User: The target is an HTH gntR-type domain-containing protein from Actinomycetes: MGRMRAVYVGHVSDTEEPEKPLDPMSARPLYVQLADIVERKIASGELAPDRPIPSENHLADEYGVARLTARRATQELRERGLVVTVRGKGSFVVERPPVQAATEGDEPTEE
The starting design is a 72-residue minibinder: SEKEEVRRLFRELFKEFLKKGKSLKDLIKDMIEVAKKMKDDFYLSLYMPEKDIVFYVEKKDGKVSISPRIFQ

In silico complex, binder last:
């Protein structure tokens, strides 16, 4: 059951960025979609480096998904190299973004 | 900080890219030129919501690499 007032005031933060809603009917797993949402927030600076991301419980409540889905999304973010889990403290945004070859022939570094 | 300055300059490049319809390749070249001007090494990411692209930027040992990630 979706939450009729699931648009939390805190979810509409001081950013003007459009947020992609979760689509349960998509072939993309919900945990991937949720991980994508959190990745965008990390990249935009809304979730700052060396700071925690929302807990699995908060993510589940905020996005109306099962706690297992939120846990899997956090695991997905770890697999992407975007967060690190510190026992007893939560999952934290890493300082170093993952960098790999550009899909369109990104220019190599200059000398 | 230099990182905050880089973010501001990249956002200006995003505005110009969106206004003028430049290619993604041209945008990345402009971003590389901005990053090269910085004194220190750094890592950052930046999101362009208009095209749903995240840019991962690394300057290490004076070398700049930029990796776009386009969400589906």
């Amino acid at each position: 059951m979706g939450r009729m007032r699931a648009v939390y005031v805190g979810h509409v933060s001081d950013t003007e960025e459009p947020e992609k809603p979760l689509d349960p009917m998509s072939a993309r797993p919900l945990y991937v979609q949720l991980a994508d949402i959190v990745e965008r927030k990390i990249a935009s600076g809304e979730l700052a480096p060396d700071r925690p991301i929302p807990s699995e419980n908060h993510l589940a409540d905020e996005y109306g998904v099962a706690r297992l889905t939120a846990r899997r999304a956090t695991q997905e973010l770890r697999e992407r190299g975007l967060v690190v889990t510190v026992r007893g403290k939560g999952s934290f945004v890493v300082e170093r973004p993952p960098v790999q070859a550009a899909t369109e022939g990104d220019e190599p570094t200059e000398e | 900080s230099e990182k905050e300055e880089v973010r501001r300059l990249f956002r200006e490049l995003f505005k110009e890219f969106l206004k003028k319809g430049k290619s993604l390749k041209d945008l990345i070249k402009d971003m590389i030129e901005v990053a090269k001007k910085m004194k220190d090494d750094f890592y950052l990411s930046l999101y362009m919501p208009e095209k749903d692209i995240v840019f991962y930027v690394e300057k290490k040992d004076g070398k700049v690499s930029i990796s776009p990630r386009i969400f589906q």
Where do they meet?

Reply: The binder's three-stranded sheet covers a target helix carrying D36, E39, R40 and A43, and the target loop from R96 to Q100. Binder D52 and R69 form salt bridges with the helix, S45, Y47, V54, Y56 and F71 add contacts there, and Y43, E58 and S67 meet the loop. Every structure here is modeled, and each binding outcome is a prediction drawn from it rather than a measurement.

User: What does F71Y do to the binder?

Reply: It is predicted to impair binding, so the starting design remains the incumbent, the best so far. F71 rests against target D36, E39 and R40. The added hydroxyl may fit poorly there, but the candidate cannot be placed reliably.

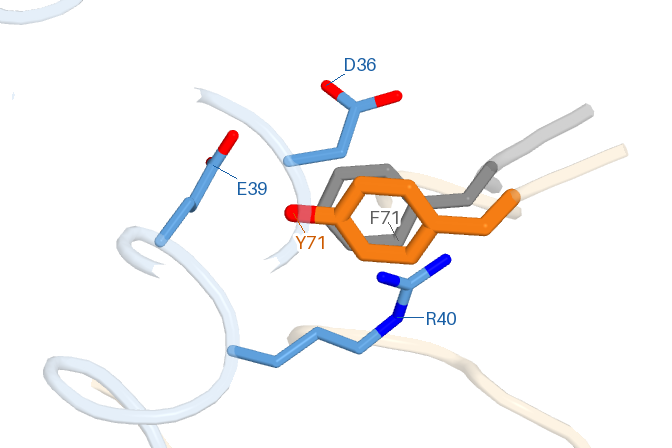
F71Y beside target D36, E39 and R40, with the old side chain gray, the new one orange and target residues blue. Each close-up shows one of several predicted models, with close polar atoms joined by dashes; the text counts only contacts that most of the models share.

User: And Y43Q?

Reply: This candidate underperforms in silico and is dropped. Y43 lies against target R96 and P97, and glutamine offers less surface, though its placement is uncertain.

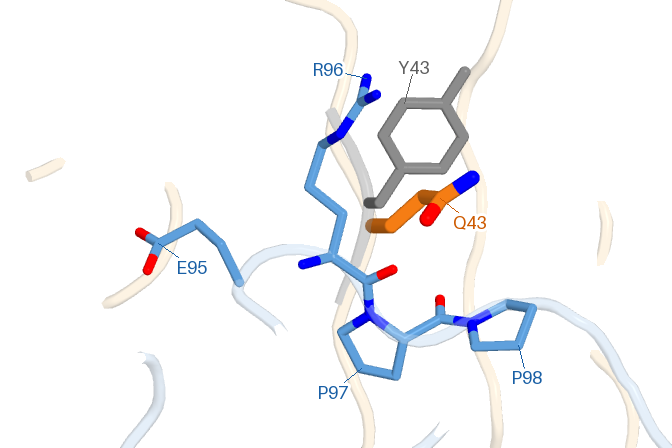
Y43Q with target E95, R96, P97 and P98.

User: What about R69M?

Reply: It is predicted to impair binding severely. R69 forms salt bridges with target D36 and E39, despite the like charge of target R80 nearby. Neutral methionine cannot replace them, which probably explains why no dependable pose emerges.

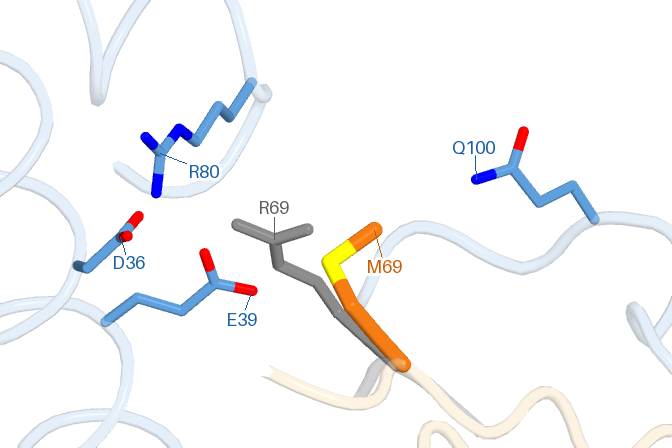
R69M overlaid on the earlier pose, near target D36, E39 and R80.

User: How does P49K+V64I fare?

Reply: It outperforms the start in silico and becomes the incumbent. P49 only grazes target E17, whereas K49 leans on it and forms a salt bridge. Binder position 64 trades a faint contact with target E107 for one with T109. The pose shifts, costing hydrogen bonds from binder Y47 and S67, and Y56's contact with target P97. The new charge pair plausibly helps, but neither change is tested alone.

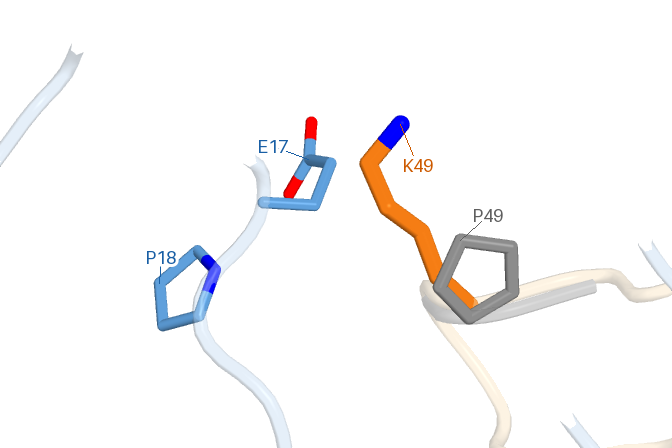
P49K with target E17 and P18.

User: What does F71Y do on this background?

Reply: It underperforms by a wide margin in silico. F71 still meets target D36, E39 and R40 in the incumbent, and tyrosine again leaves the pose unresolved.

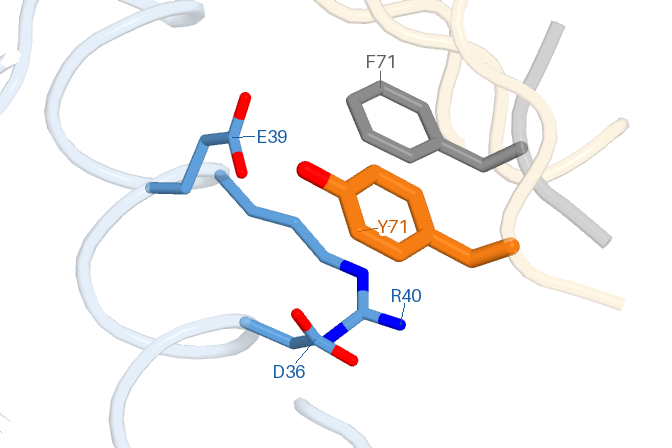
F71Y with target D36, E39 and R40.

User: And Y43Q here?

Reply: The change is predicted to impair binding greatly. It removes the ring lying against target R96 and P97, and no trustworthy arrangement replaces it.

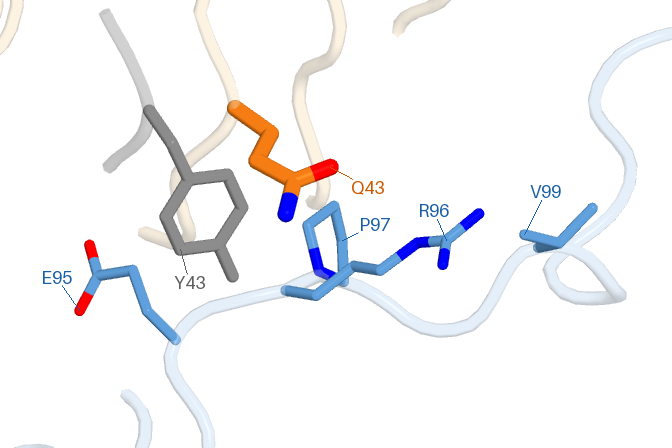
Y43Q with target E95, R96, P97 and V99.

User: What happens with V54I?

Reply: It is predicted to improve binding and is kept. V54 contacts target A43, while the larger isoleucine also reaches target E39. The pose adjusts, and binder R69 settles against E39 too. The extra carbon probably fills space beside the helix.

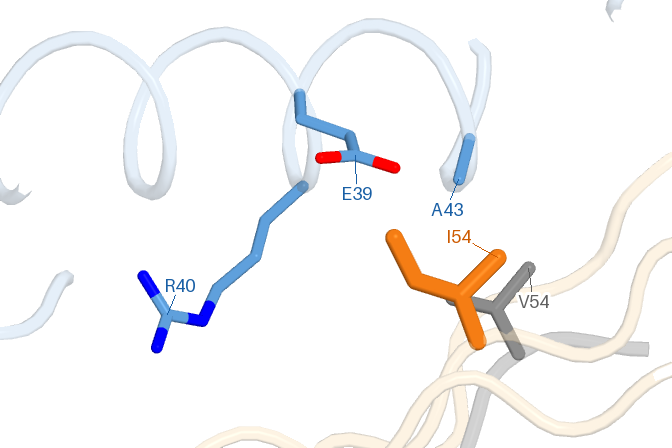
V54I with target E39, R40 and A43.

User: How about D52E+R69A?

Reply: The pair underperforms badly in silico, with no reliable pose. In the incumbent, D52 pairs with target K20 and R40, and R69 with target D36 and E39. Glutamate keeps its charge but reaches farther, while alanine removes the positive charge. Given R69M, losing arginine is the likelier cause, although D52E is not isolated.

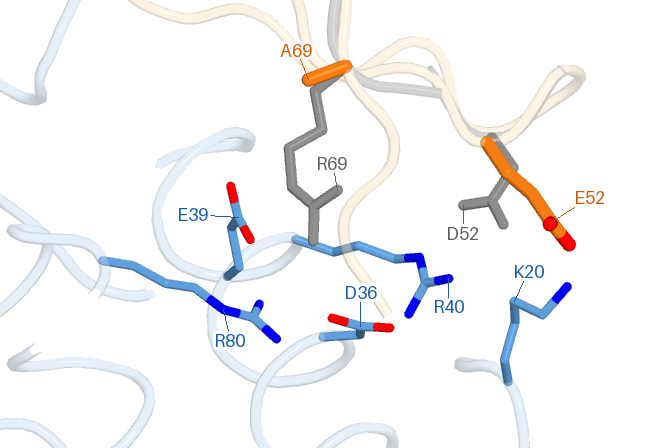
D52E+R69A overlaid on the earlier pose, near target K20, D36, E39 and R40.

User: What comes of Y43Q+S45P+E58A?

Reply: This candidate outperforms the incumbent in silico, and all three changes carry forward. Y43 covers target R96, P97 and V99, whereas Q43 stays against R96 and hydrogen-bonds to the P97 backbone. P45 keeps serine's contact with target A43 and adds P97, while A58 largely gives up target V99. In the shifted pose, binder Y56 gains contact with target L82. Since Y43Q alone loses twice, glutamine's value seems to depend on its companions or the earlier V54I.

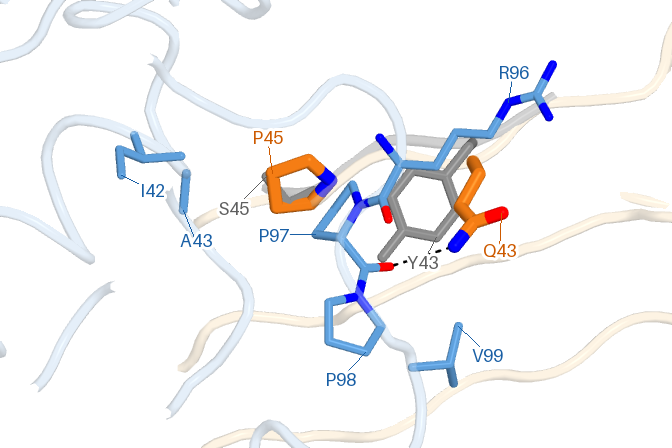
Y43Q+S45P, with the old binder overlaid on the new pose, near target A43, R96, P97 and V99.

User: And Q43P+L44M?

Reply: Together they are predicted to impair binding sharply. P43 touches target R96 and P97 in a shifted pose, but proline cannot donate glutamine's hydrogen bond, a plausible cost. L44 merely brushes target P97 and M44 makes no lasting contact, so its share is unclear.

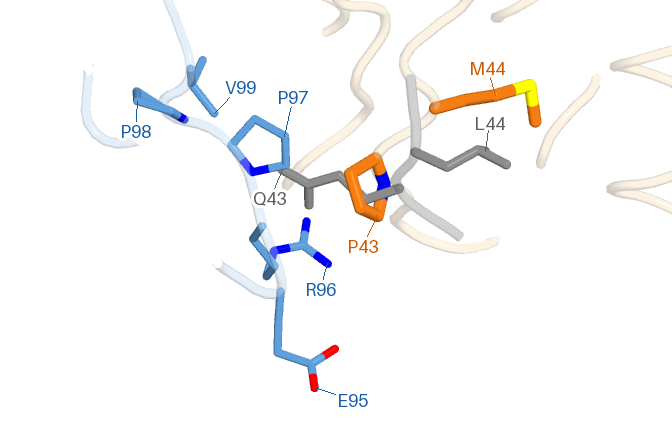
Q43P+L44M with the target stretch from E95 to V99.

User: What does Y56S do?

Reply: It underperforms heavily in silico. Y56 hydrogen-bonds to target E39 while its ring nestles against target L82 and P97. Serine is probably too short for either job, and the pose becomes uncertain.

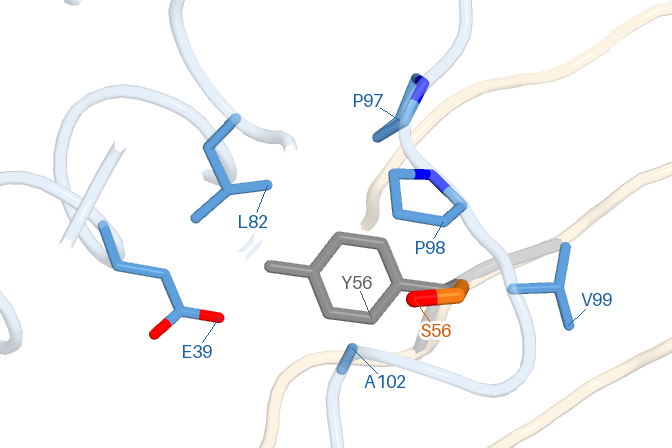
Y56S overlaid on the earlier pose, near target E39, L82 and P97.

User: How does S67R compare?

Reply: It is predicted to improve binding, giving a new incumbent. S67 only skims target V99 and Q100. R67 lies along target V99 and A101 and hydrogen-bonds to the V99 backbone, so its reach seems to suit this loop. The pose moves, and binder R69 loses its close packing with target E39 but keeps the salt bridge.

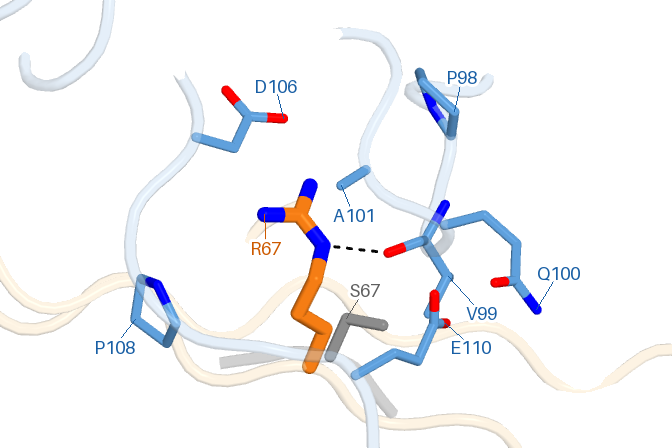
S67R with target residues including V99, Q100 and A101.

User: What about L44F+P45W+I54G?

Reply: In silico, it underperforms the incumbent by far. W45 spreads beyond target A43 and P97 to I42, V93, V94 and R96, but G54 loses isoleucine's contacts with target E39 and A43. F44, like leucine, scarcely meets target P97. The shifted pose breaks binder Q43's hydrogen bond to P97 and binder K3's bonds to target E95, and brings binder K60 near positive target R96. These costs may outweigh tryptophan's added surface.

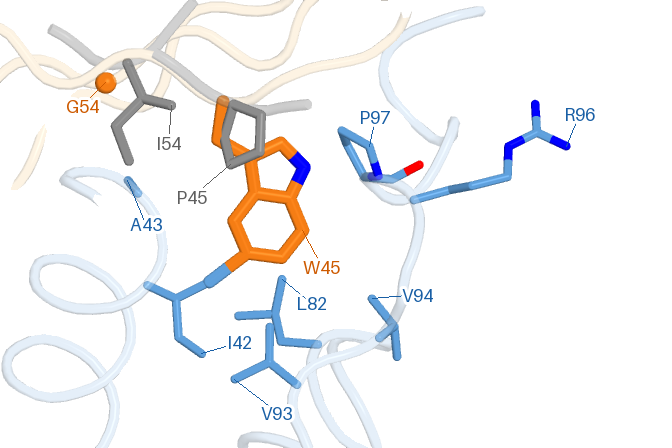
P45W+I54G with target I42, A43, V93, V94, R96 and P97.

User: And V57K+F71W?

Reply: This pair is predicted to impair binding strongly and has no credible placement. V57 hardly reaches target V99, so lysine might instead disturb the binder's own sheet. Tryptophan may be too bulky where F71 meets target D36, E39 and R40. Either could be responsible.

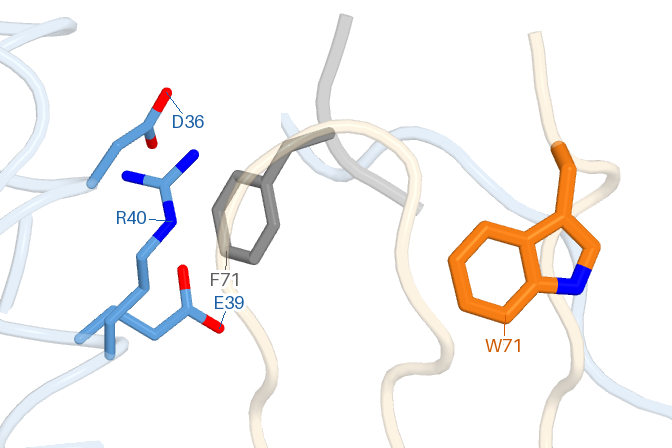
F71W overlaid on the earlier pose, near target D36, E39 and R40.

User: What does K3R do?

Reply: It leaves predicted binding about level, so K3 stays. Both residues hydrogen-bond to the backbone of target E95. Arginine exchanges the E95 salt bridge for contact with target P49, apparently an even trade.

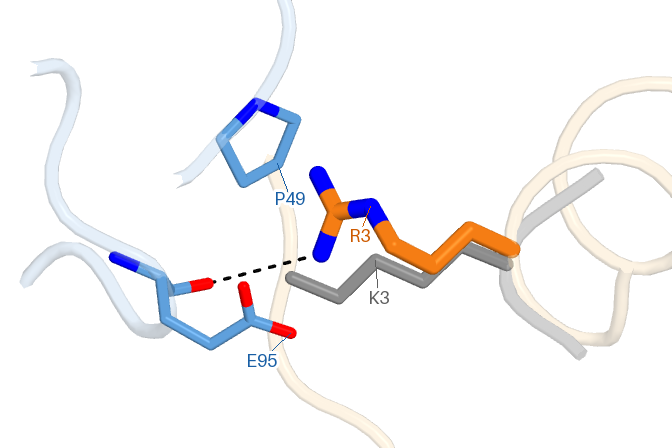
K3R with target P49 and E95.

User: How does Y56F fare?

Reply: It underperforms drastically in silico, without a dependable pose. Y56 contacts target L82, P97 and V99 and hydrogen-bonds to target E39. Phenylalanine lacks only the hydroxyl, suggesting that this bond matters, while Y56S suggests that the hydroxyl needs the ring to position it.

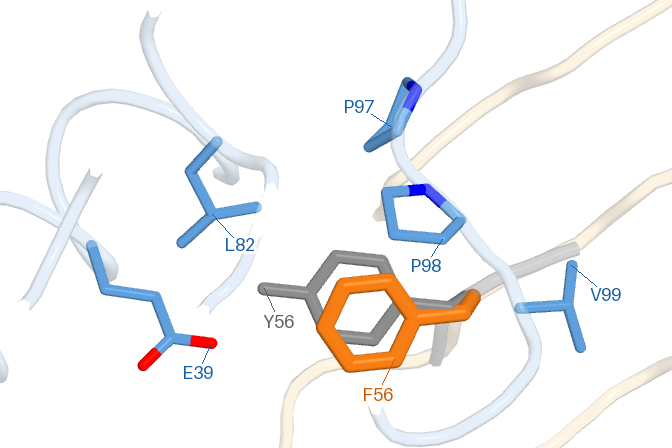
Y56F overlaid on the earlier pose, near target E39, L82, P97 and V99.

User: Which design is best overall?

Reply: The one carrying Y43Q+S45P+P49K+V54I+E58A+V64I+S67R, which far outperforms the start in silico and has a confidently modeled interface.
Its sequence is: SEKEEVRRLFRELFKEFLKKGKSLKDLIKDMIEVAKKMKDDFQLPLYMKEKDIIFYVAKKDGKISIRPRIFQ

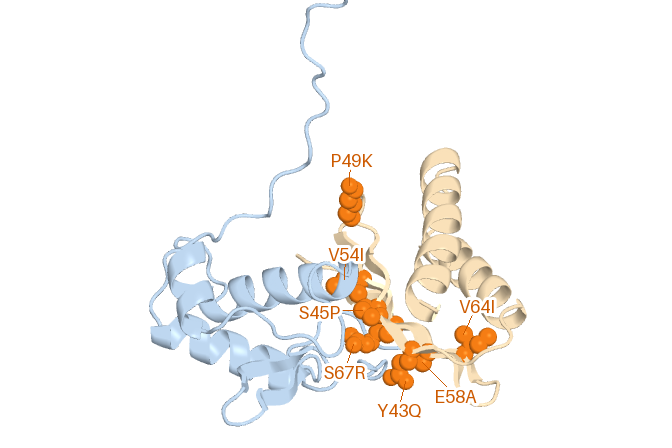
The whole final complex, with the target pale blue, the binder pale orange and side chains that differ from the start as orange spheres.

User: What does this target want from a binder?

Reply: Along the target helix, the predictions favor complementary charges, with binder R69 facing D36 and E39. Binder D52 and Y47 meet target R40, though neither is tested alone. The favored binder also has tyrosine at 56, linking target E39 to nonpolar L82, P97 and V99, isoleucine at 54 over target E39 and A43, and phenylalanine at 71.

Along the target loop, the predictions favor side chains that hydrogen-bond to its backbone: arginine at binder position 67, lysine or arginine at 3, and glutamine at 43, which succeeds only in a design also carrying P45, I54 and A58. They argue against removing the binder's charge at 69, serine or phenylalanine at 56, and tyrosine at 71. Tryptophan at 45 or 71, proline at 43 and glycine at 54 also look unfavorable, though each appears only alongside other changes.